Designing a minibinder for an Hfx-Cass5 domain protein

The target, from the Integron Cassette Protein Hfx-Cass5 domain-containing protein of Saccharospirillum sp. MSK14-1: MIVEEISKIEILENGEMYLVLSSGGKEEYHNIYREAAEVYWDRERKAFKAPTPRKWSHVDWYKHIVSVAASGLRLSLQVSDNTIWVNVPEPTKSEILGLIK

The starting binder, 94 residues long: SREEEIERLREAVKAIGELLERIERGELTPEEAIREGREIFRRYELDPQASEIIFSFLEFAVKKSPEFALRMLLRVLRLYKEEAEERIEELERQ

In silico complex, binder last:
Amino acid sequence: MIVEEISKIEILENGEMYLVLSSGGKEEYHNIYREAAEVYWDRERKAFKAPTPRKWSHVDWYKHIVSVAASGLRLSLQVSDNTIWVNVPEPTKSEILGLIK
Amino acid sequence: SREEEIERLREAVKAIGELLERIERGELTPEEAIREGREIFRRYELDPQASEIIFSFLEFAVKKSPEFALRMLLRVLRLYKEEAEERIEELERQ
């Protein structure tokens, strides 16, 4: 199982969320689309991407990506003290950090 | 110590294996299986950051799609059992 550090969590103005990997990722990470609907690997941003939320929250999408990366790609995605949070509302950031403790 | 870690991991492997057998025999609902899996991961400290996130998602998902959640649980259980077995072998070679 490979550990991948998340260097940045960014929510764009359109609501899409990106989990950027400090390693830059690998080509096979594009296979995540076969493991979960609407979760993609963005090669240019070097990130796993969730869609603009409709029924799920950003926190739900975060949990989903982490779960699918583990079960489908054998990746342990890790938030660290180095993770940069861009345009993430404080309640959302706090909830994600609370899952990690 | 190295011996304590080996024993912890052996107990974890046994617990996961027993849970997998009970699930395969149909002895547990998906919710019960997820709850028991979460307890095993907490007790034996298996990948604490990722596992808490994974089980939080499984508890959310099981309410919407029990079959999907159970399939993901089985993959997670098998994955971490394999990882623990490999770790035991590494420690025994030291």

All structures and outcomes here are computed rather than measured, so real binding may differ.

The site centres on the target helix running through Tyr62, Lys63, His64, Val66 and Ser67. Binder helix 3 lies against it, presenting Ile53, Ile54, Ser56 and Phe57. Nearby, binder Asp47 and Gln49 hydrogen-bond to a target strand at Ser76 and Gln78, respectively. Binder helix 4 reaches target Met1, Glu35, Ser71 and Arg74. Each variant is made from the parent sequence, the best design so far.

1. Would the Gln49→Phe + Ser56→Asp + Val76→Tyr variant be a stronger or a weaker candidate for binding the target? Much weaker, the prediction suggests. No reliable bound arrangement emerges. Phenylalanine cannot make Gln49's hydrogen bonds to target Gln78 and the target Val79 backbone, and tyrosine may crowd target Ser71, which valine only grazes.

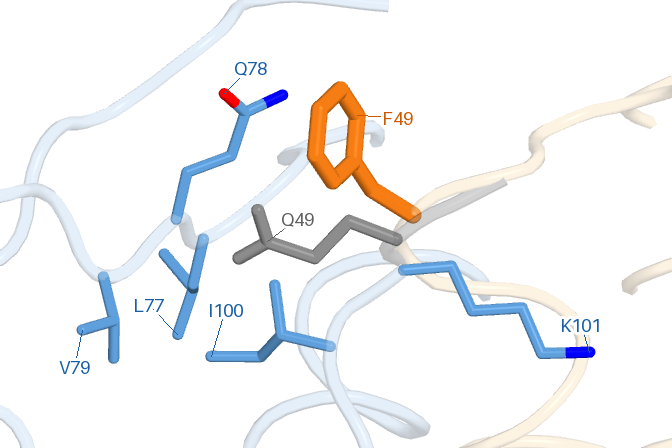
Gln49→Phe, with the old side chain gray, the new one orange, and target residues including Gln78, Val79 and Ile100 blue. The close-ups each come from a single predicted structure, whose polar contacts are dashed; the discussion ignores those that don't recur across predictions.

2. How does the Ser56→Glu + Phe57→Tyr + Arg75→His variant bind compared with the parent sequence? It is predicted to bind far more weakly. Its placement is uncertain. Tyrosine adds a hydroxyl that may fit poorly among target Trp56, Lys63 and His64, while histidine probably cannot maintain Arg75's salt bridge to target Glu35.

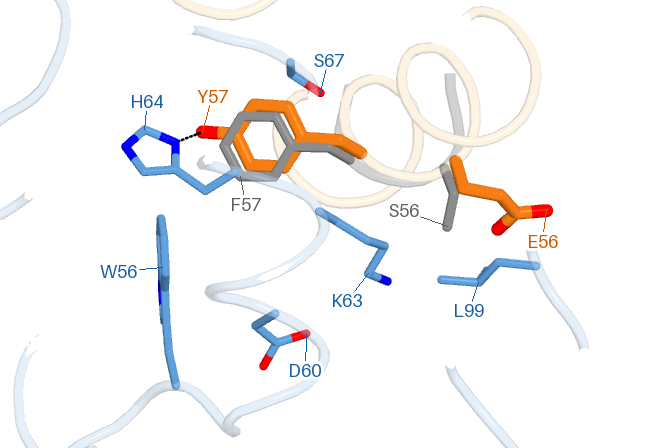
Phe57→Tyr and Ser56→Glu beside target Trp56, Lys63 and His64.

3. If Phe60→Ile + Met72→Leu + Leu79→Val were made, would you expect a stronger or weaker binder? Much stronger, as modelled. On helix 3, Ile60 rests against target Lys63, whereas phenylalanine met target Trp56 and Asp60. On helix 4, Leu72 only brushes target Ser67, where methionine packed, and Val79 exchanges target Met1 for Ser71 while still touching Arg74. Binder Arg75 loses its hydrogen bond to the target Ser71 backbone. More compact nonpolar side chains may let the helices seat better, though no single mutation can be credited. This variant becomes the parent sequence.

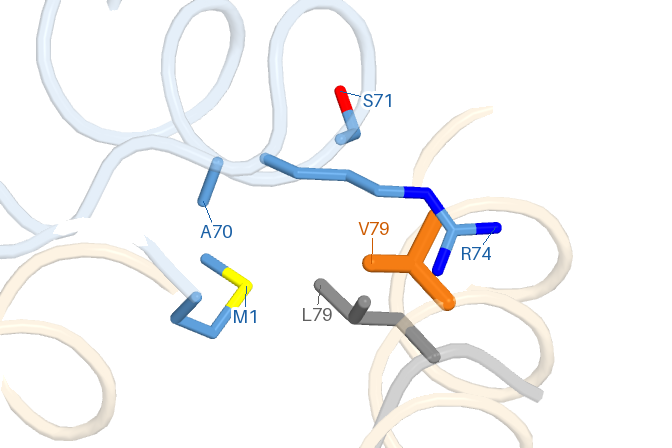
Leu79→Val among target Met1, Ala70, Ser71 and Arg74.

4. Would Gln49→Met + Phe57→Ile + Glu82→Leu make a stronger or a weaker candidate? Much weaker, by prediction. Met49 still touches target Ile100 but forms no hydrogen bonds, Ile57 loses target Trp56, and Leu82 meets target Arg74 without pairing with its charge. Binder Asp47 and Ile53 also lose target Ser76 and Tyr62, respectively. New contacts, including a salt bridge from binder Glu86 to target Arg74, apparently cannot compensate.

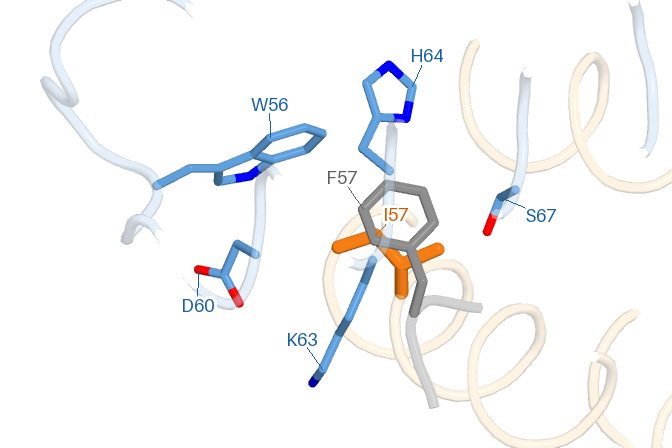
Phe57→Ile near target Trp56, Asp60, Lys63 and His64.

5. How does Phe57→Ala + Arg75→Asn + Glu82→Asp compare with the parent sequence? Its computed binding is far weaker. The complex is too uncertain to read, but alanine probably leaves a gap beside target Trp56 and His64. Asparagine removes the charge facing target Glu35, and the shorter aspartate may struggle to reach target Arg74.

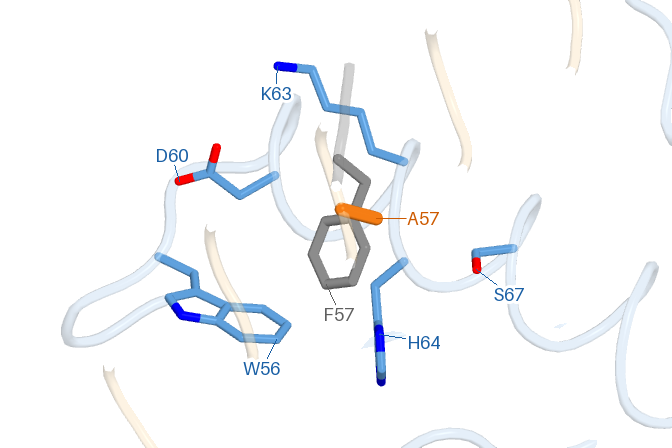
Phe57→Ala opposite target Trp56, Lys63 and His64.

6. With Ala50→Ser + Phe57→Leu + Glu83→Arg, would you call the result stronger or weaker? Much weaker, in the prediction. The binder finds no dependable position. Leucine is nonpolar but lacks Phe57's flat ring, and arginine replaces a salt-bridge partner of target Arg74 with a like charge that may repel it.

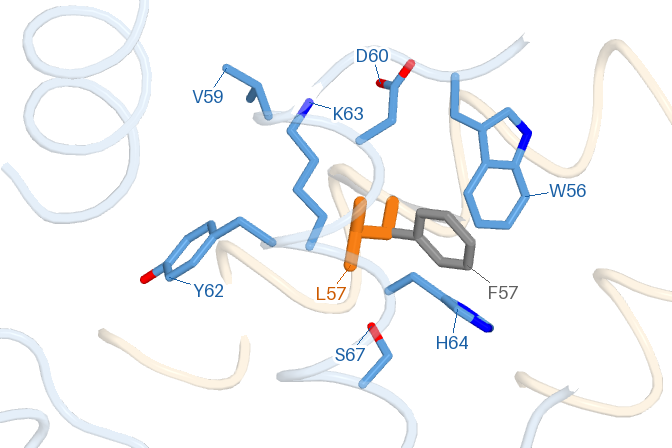
Phe57→Leu, overlaid on the earlier design's pose, near target Trp56, Lys63 and His64.

7. Is the Ile53→Thr + Lys64→Arg + Tyr80→Leu variant a stronger or a weaker candidate? It is expected to be far weaker. Its contacts cannot be assigned reliably. In the parent sequence, Ile53 nestles against target Tyr62, Lys63 and Val66, and Tyr80 against target Met1 and Ala70. Smaller side chains may cover these largely nonpolar surfaces poorly.

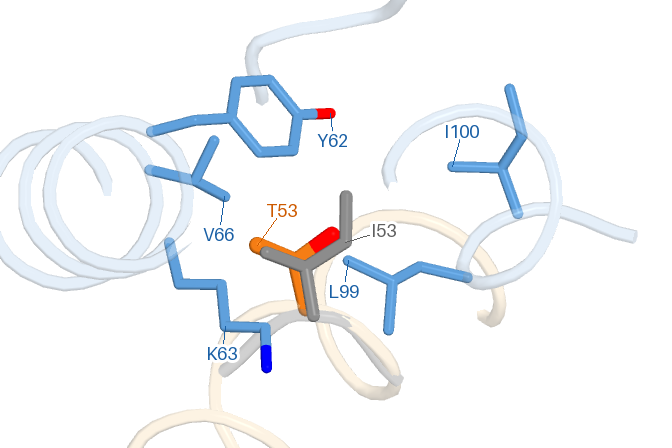
Ile53→Thr, superimposed on the earlier design's pose, beside target Tyr62, Lys63 and Val66.

8. How does Asp47→Gln + Val76→Leu + Glu83→Gln bind relative to the parent sequence? Much more weakly, as computed. Binder loop position 47 loses its hydrogen bond to target Ser76, and binder Gln49 its bond to target Gln78. Leu76, like valine, only grazes target Ser71. Gln83 keeps the contacts with target Met1 but loses the salt bridge to target Arg74, suggesting that an amide does only part of glutamate's job.

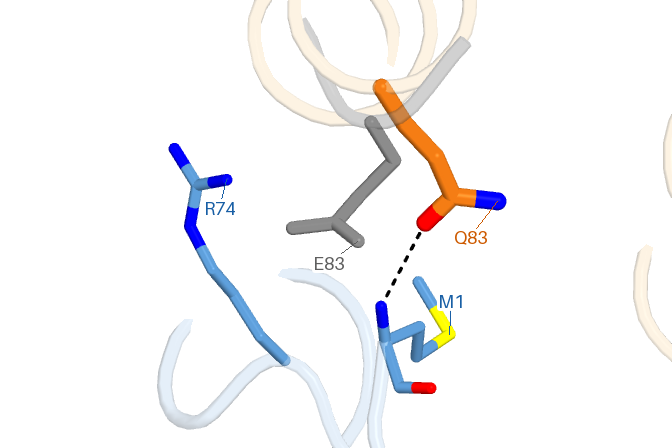
Glu83→Gln with target Met1 and Arg74.

9. If Glu11→Lys + Ala50→Thr were made, would the binder be stronger or weaker? Stronger, the prediction says. Position 11, on helix 1, has no lasting target contact before or after. Thr50, on helix 3, hydrogen-bonds to target Ser76, which alanine hardly reached. Target Arg74 gains packing from binder Glu83 and a salt bridge from binder Glu86, while binder Gln49 lets go of target Gln78 and Val79. Threonine's hydroxyl is a plausible contributor, but neither mutation is tested alone. Both join the parent sequence.

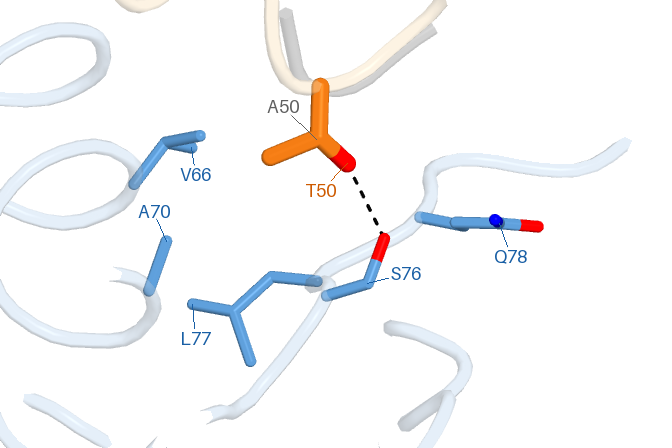
Ala50→Thr near target Val66, Ser76 and Gln78.

10. Would Asp47→Gln + Glu83→Ile + Glu86→Ile be a stronger or a weaker candidate? Far weaker, as modelled. No trustworthy complex results. The isoleucines cannot replace the glutamates' salt bridges to target Arg74, and Gln47 may again miss target Ser76.

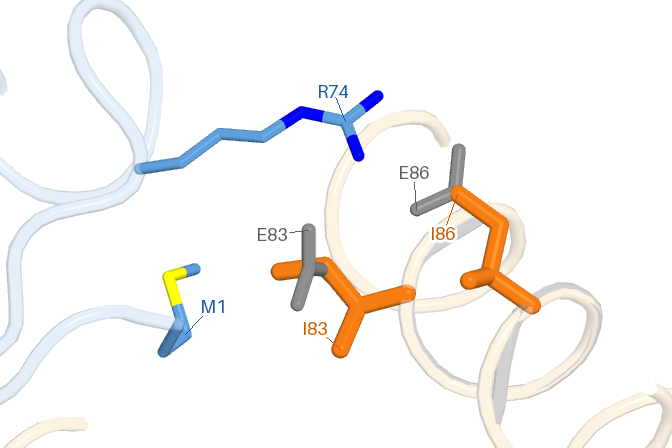
Glu83→Ile and Glu86→Ile, overlaid on the earlier design's pose, with target Met1 and Arg74.

11. How does the Gln49→Ala + Thr50→Met variant compare with the parent sequence? It is predicted to bind more weakly. Ala49 gives up target Ile100 and just brushes Leu99. Met50 lies against target Val66 and Ser76, but neither it nor binder Asp47 now hydrogen-bonds to that serine. Nonpolar bulk seems a poor substitute for a polar partner here.

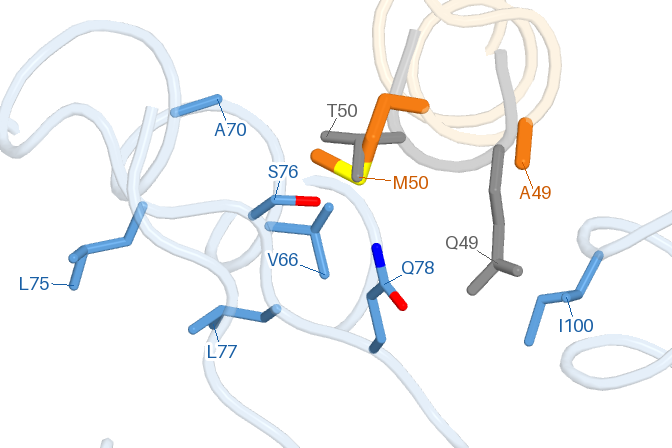
Thr50→Met and Gln49→Ala near target Val66, Ser76 and Ile100.

12. With Asp47→Lys + Phe57→Tyr + Glu83→Arg, would you expect a stronger or weaker binder? Much weaker, by computation. Where it sits is unclear. The acidic partners of target Ser76 and Arg74 both turn positive, inviting repulsion from the arginine, and the tyrosine hydroxyl may again be hard to accommodate.

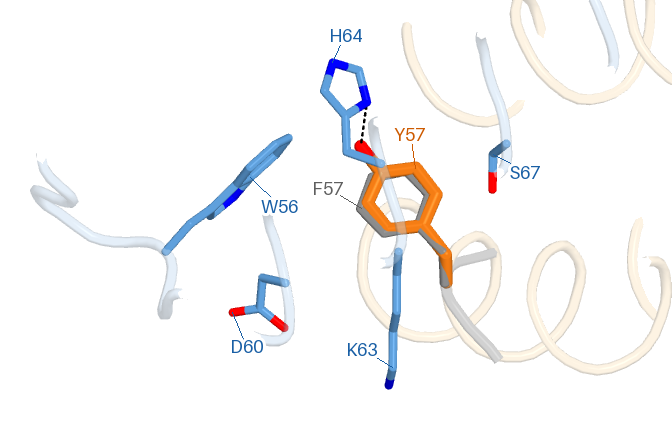
Phe57→Tyr beside target Trp56, Lys63 and His64.

13. Is Ile54→Lys + Phe57→Tyr a stronger or a weaker candidate? Far weaker, in the model. It has no well-defined binding mode. Binder Ile54 rests on target Ser67, so lysine there may bury an unpaired charge. Its effect cannot be separated from the tyrosine's.

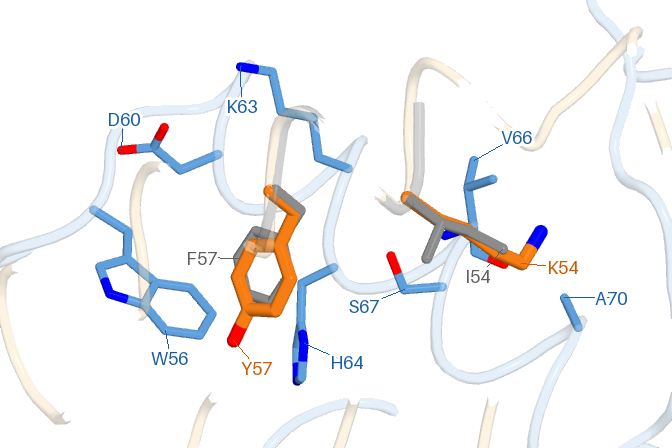
Phe57→Tyr and Ile54→Lys, superimposed on the earlier design's pose, near target Trp56, His64 and Ser67.

14. How does Ile53→Gln + Ser56→Phe + Ala84→Ile bind compared with the parent sequence? It is expected to bind much more weakly. Its placement is unresolved. Glutamine would bring a polar group to target Tyr62 and Val66, and phenylalanine lacks the hydroxyl for Ser56's hydrogen bond to target Lys63. Binder Ala84 has no stable target contact to lose.

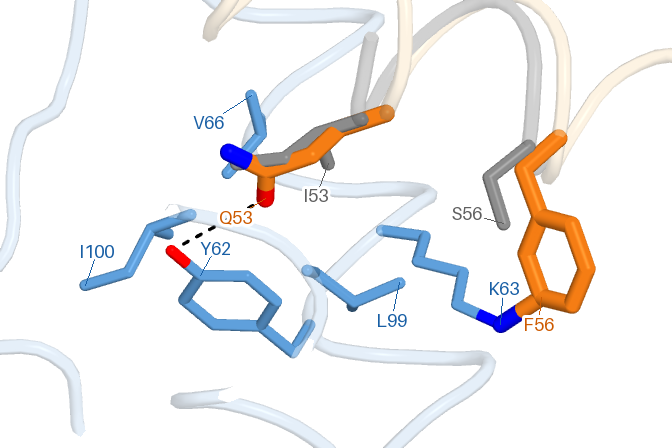
Ile53→Gln and Ser56→Phe beside target Tyr62, Lys63 and Val66.

15. If Ile54→Lys + Leu72→Glu + Glu83→Lys were made, would you call the result stronger or weaker? Far weaker, as predicted. No convincing arrangement appears. The nonpolar residues at binder positions 54 and 72, near target Ser67, become charged and probably costly to bury, while Lys83 may repel target Arg74.

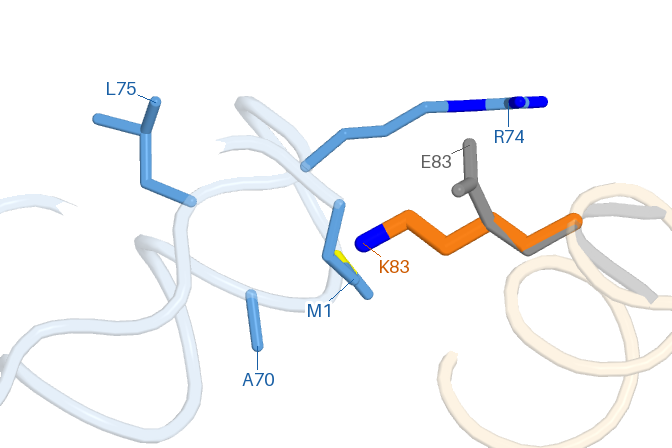
Glu83→Lys, overlaid on the earlier design's pose, near target Met1 and Arg74.

16. Would the Gln49→Arg + Lys64→Arg variant be a stronger or a weaker candidate? Neither; its predicted binding is about the same. Arg49 keeps target Ile100 and restores hydrogen bonds to target Gln78 and the target Val79 backbone. Binder Ile60 and Phe68 pick up target Asp60 and His64, respectively. However, Arg64 loses a faint contact with target Lys55, and binder Asp47 its bond to target Ser76. Gains and losses may cancel, and the parent sequence stays.

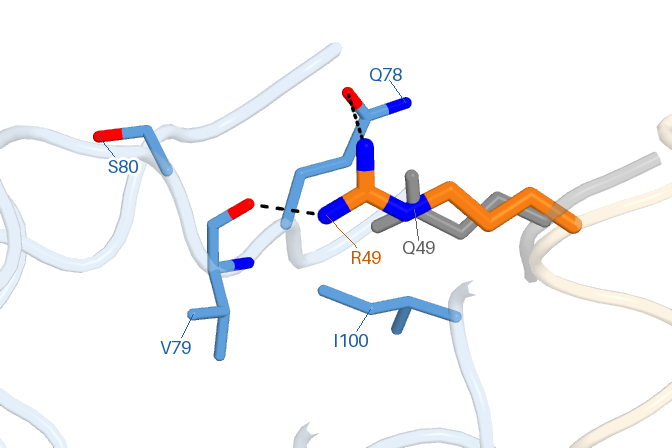
Gln49→Arg with target Gln78, Val79 and Ile100.

The best design is variant 9, which carries Glu11→Lys + Ala50→Thr + Phe60→Ile + Met72→Leu + Leu79→Val. Its interface is modelled with confidence, and it is predicted to be a far stronger candidate than the start.

Its sequence: SREEEIERLRKAVKAIGELLERIERGELTPEEAIREGREIFRRYELDPQTSEIIFSFLEIAVKKSPEFALRLLLRVLRVYKEEAEERIEELERQ

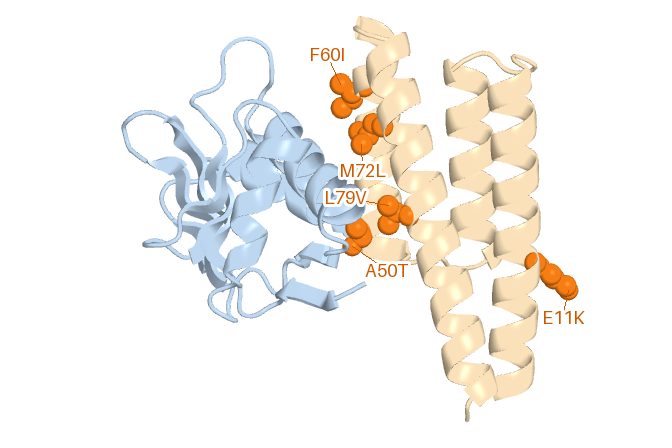
The final complex, with the target pale blue, the binder pale orange, and side chains that differ from the start as orange spheres.

What does this target want from a binder? Every variant combines mutations, so these preferences are inferences. Against the central target helix, the predictions favor nonpolar binder residues Ile53, Ile54 and Phe57, with Ser56 hydrogen-bonding to target Lys63 and the compact set of binder Ile60, Leu72 and Val79 alongside. They favor small polar partners for target Ser76, supplied by binder Asp47 and Thr50. On helix 4, they favor Arg75 opposite target Glu35, Tyr80 against target Met1, and acidic Glu82, Glu83 and Glu86 around target Arg74. Binder positions 49 and 64 tolerate arginine together.

The predictions argue against polar or charged residues at binder positions 53 and 54, and against neutralizing or reversing the charges facing target Arg74. Above all, they favor keeping binder Phe57 and Glu83, since every variant that replaces either one fares far worse, even when the substitute is as similar as tyrosine or glutamine.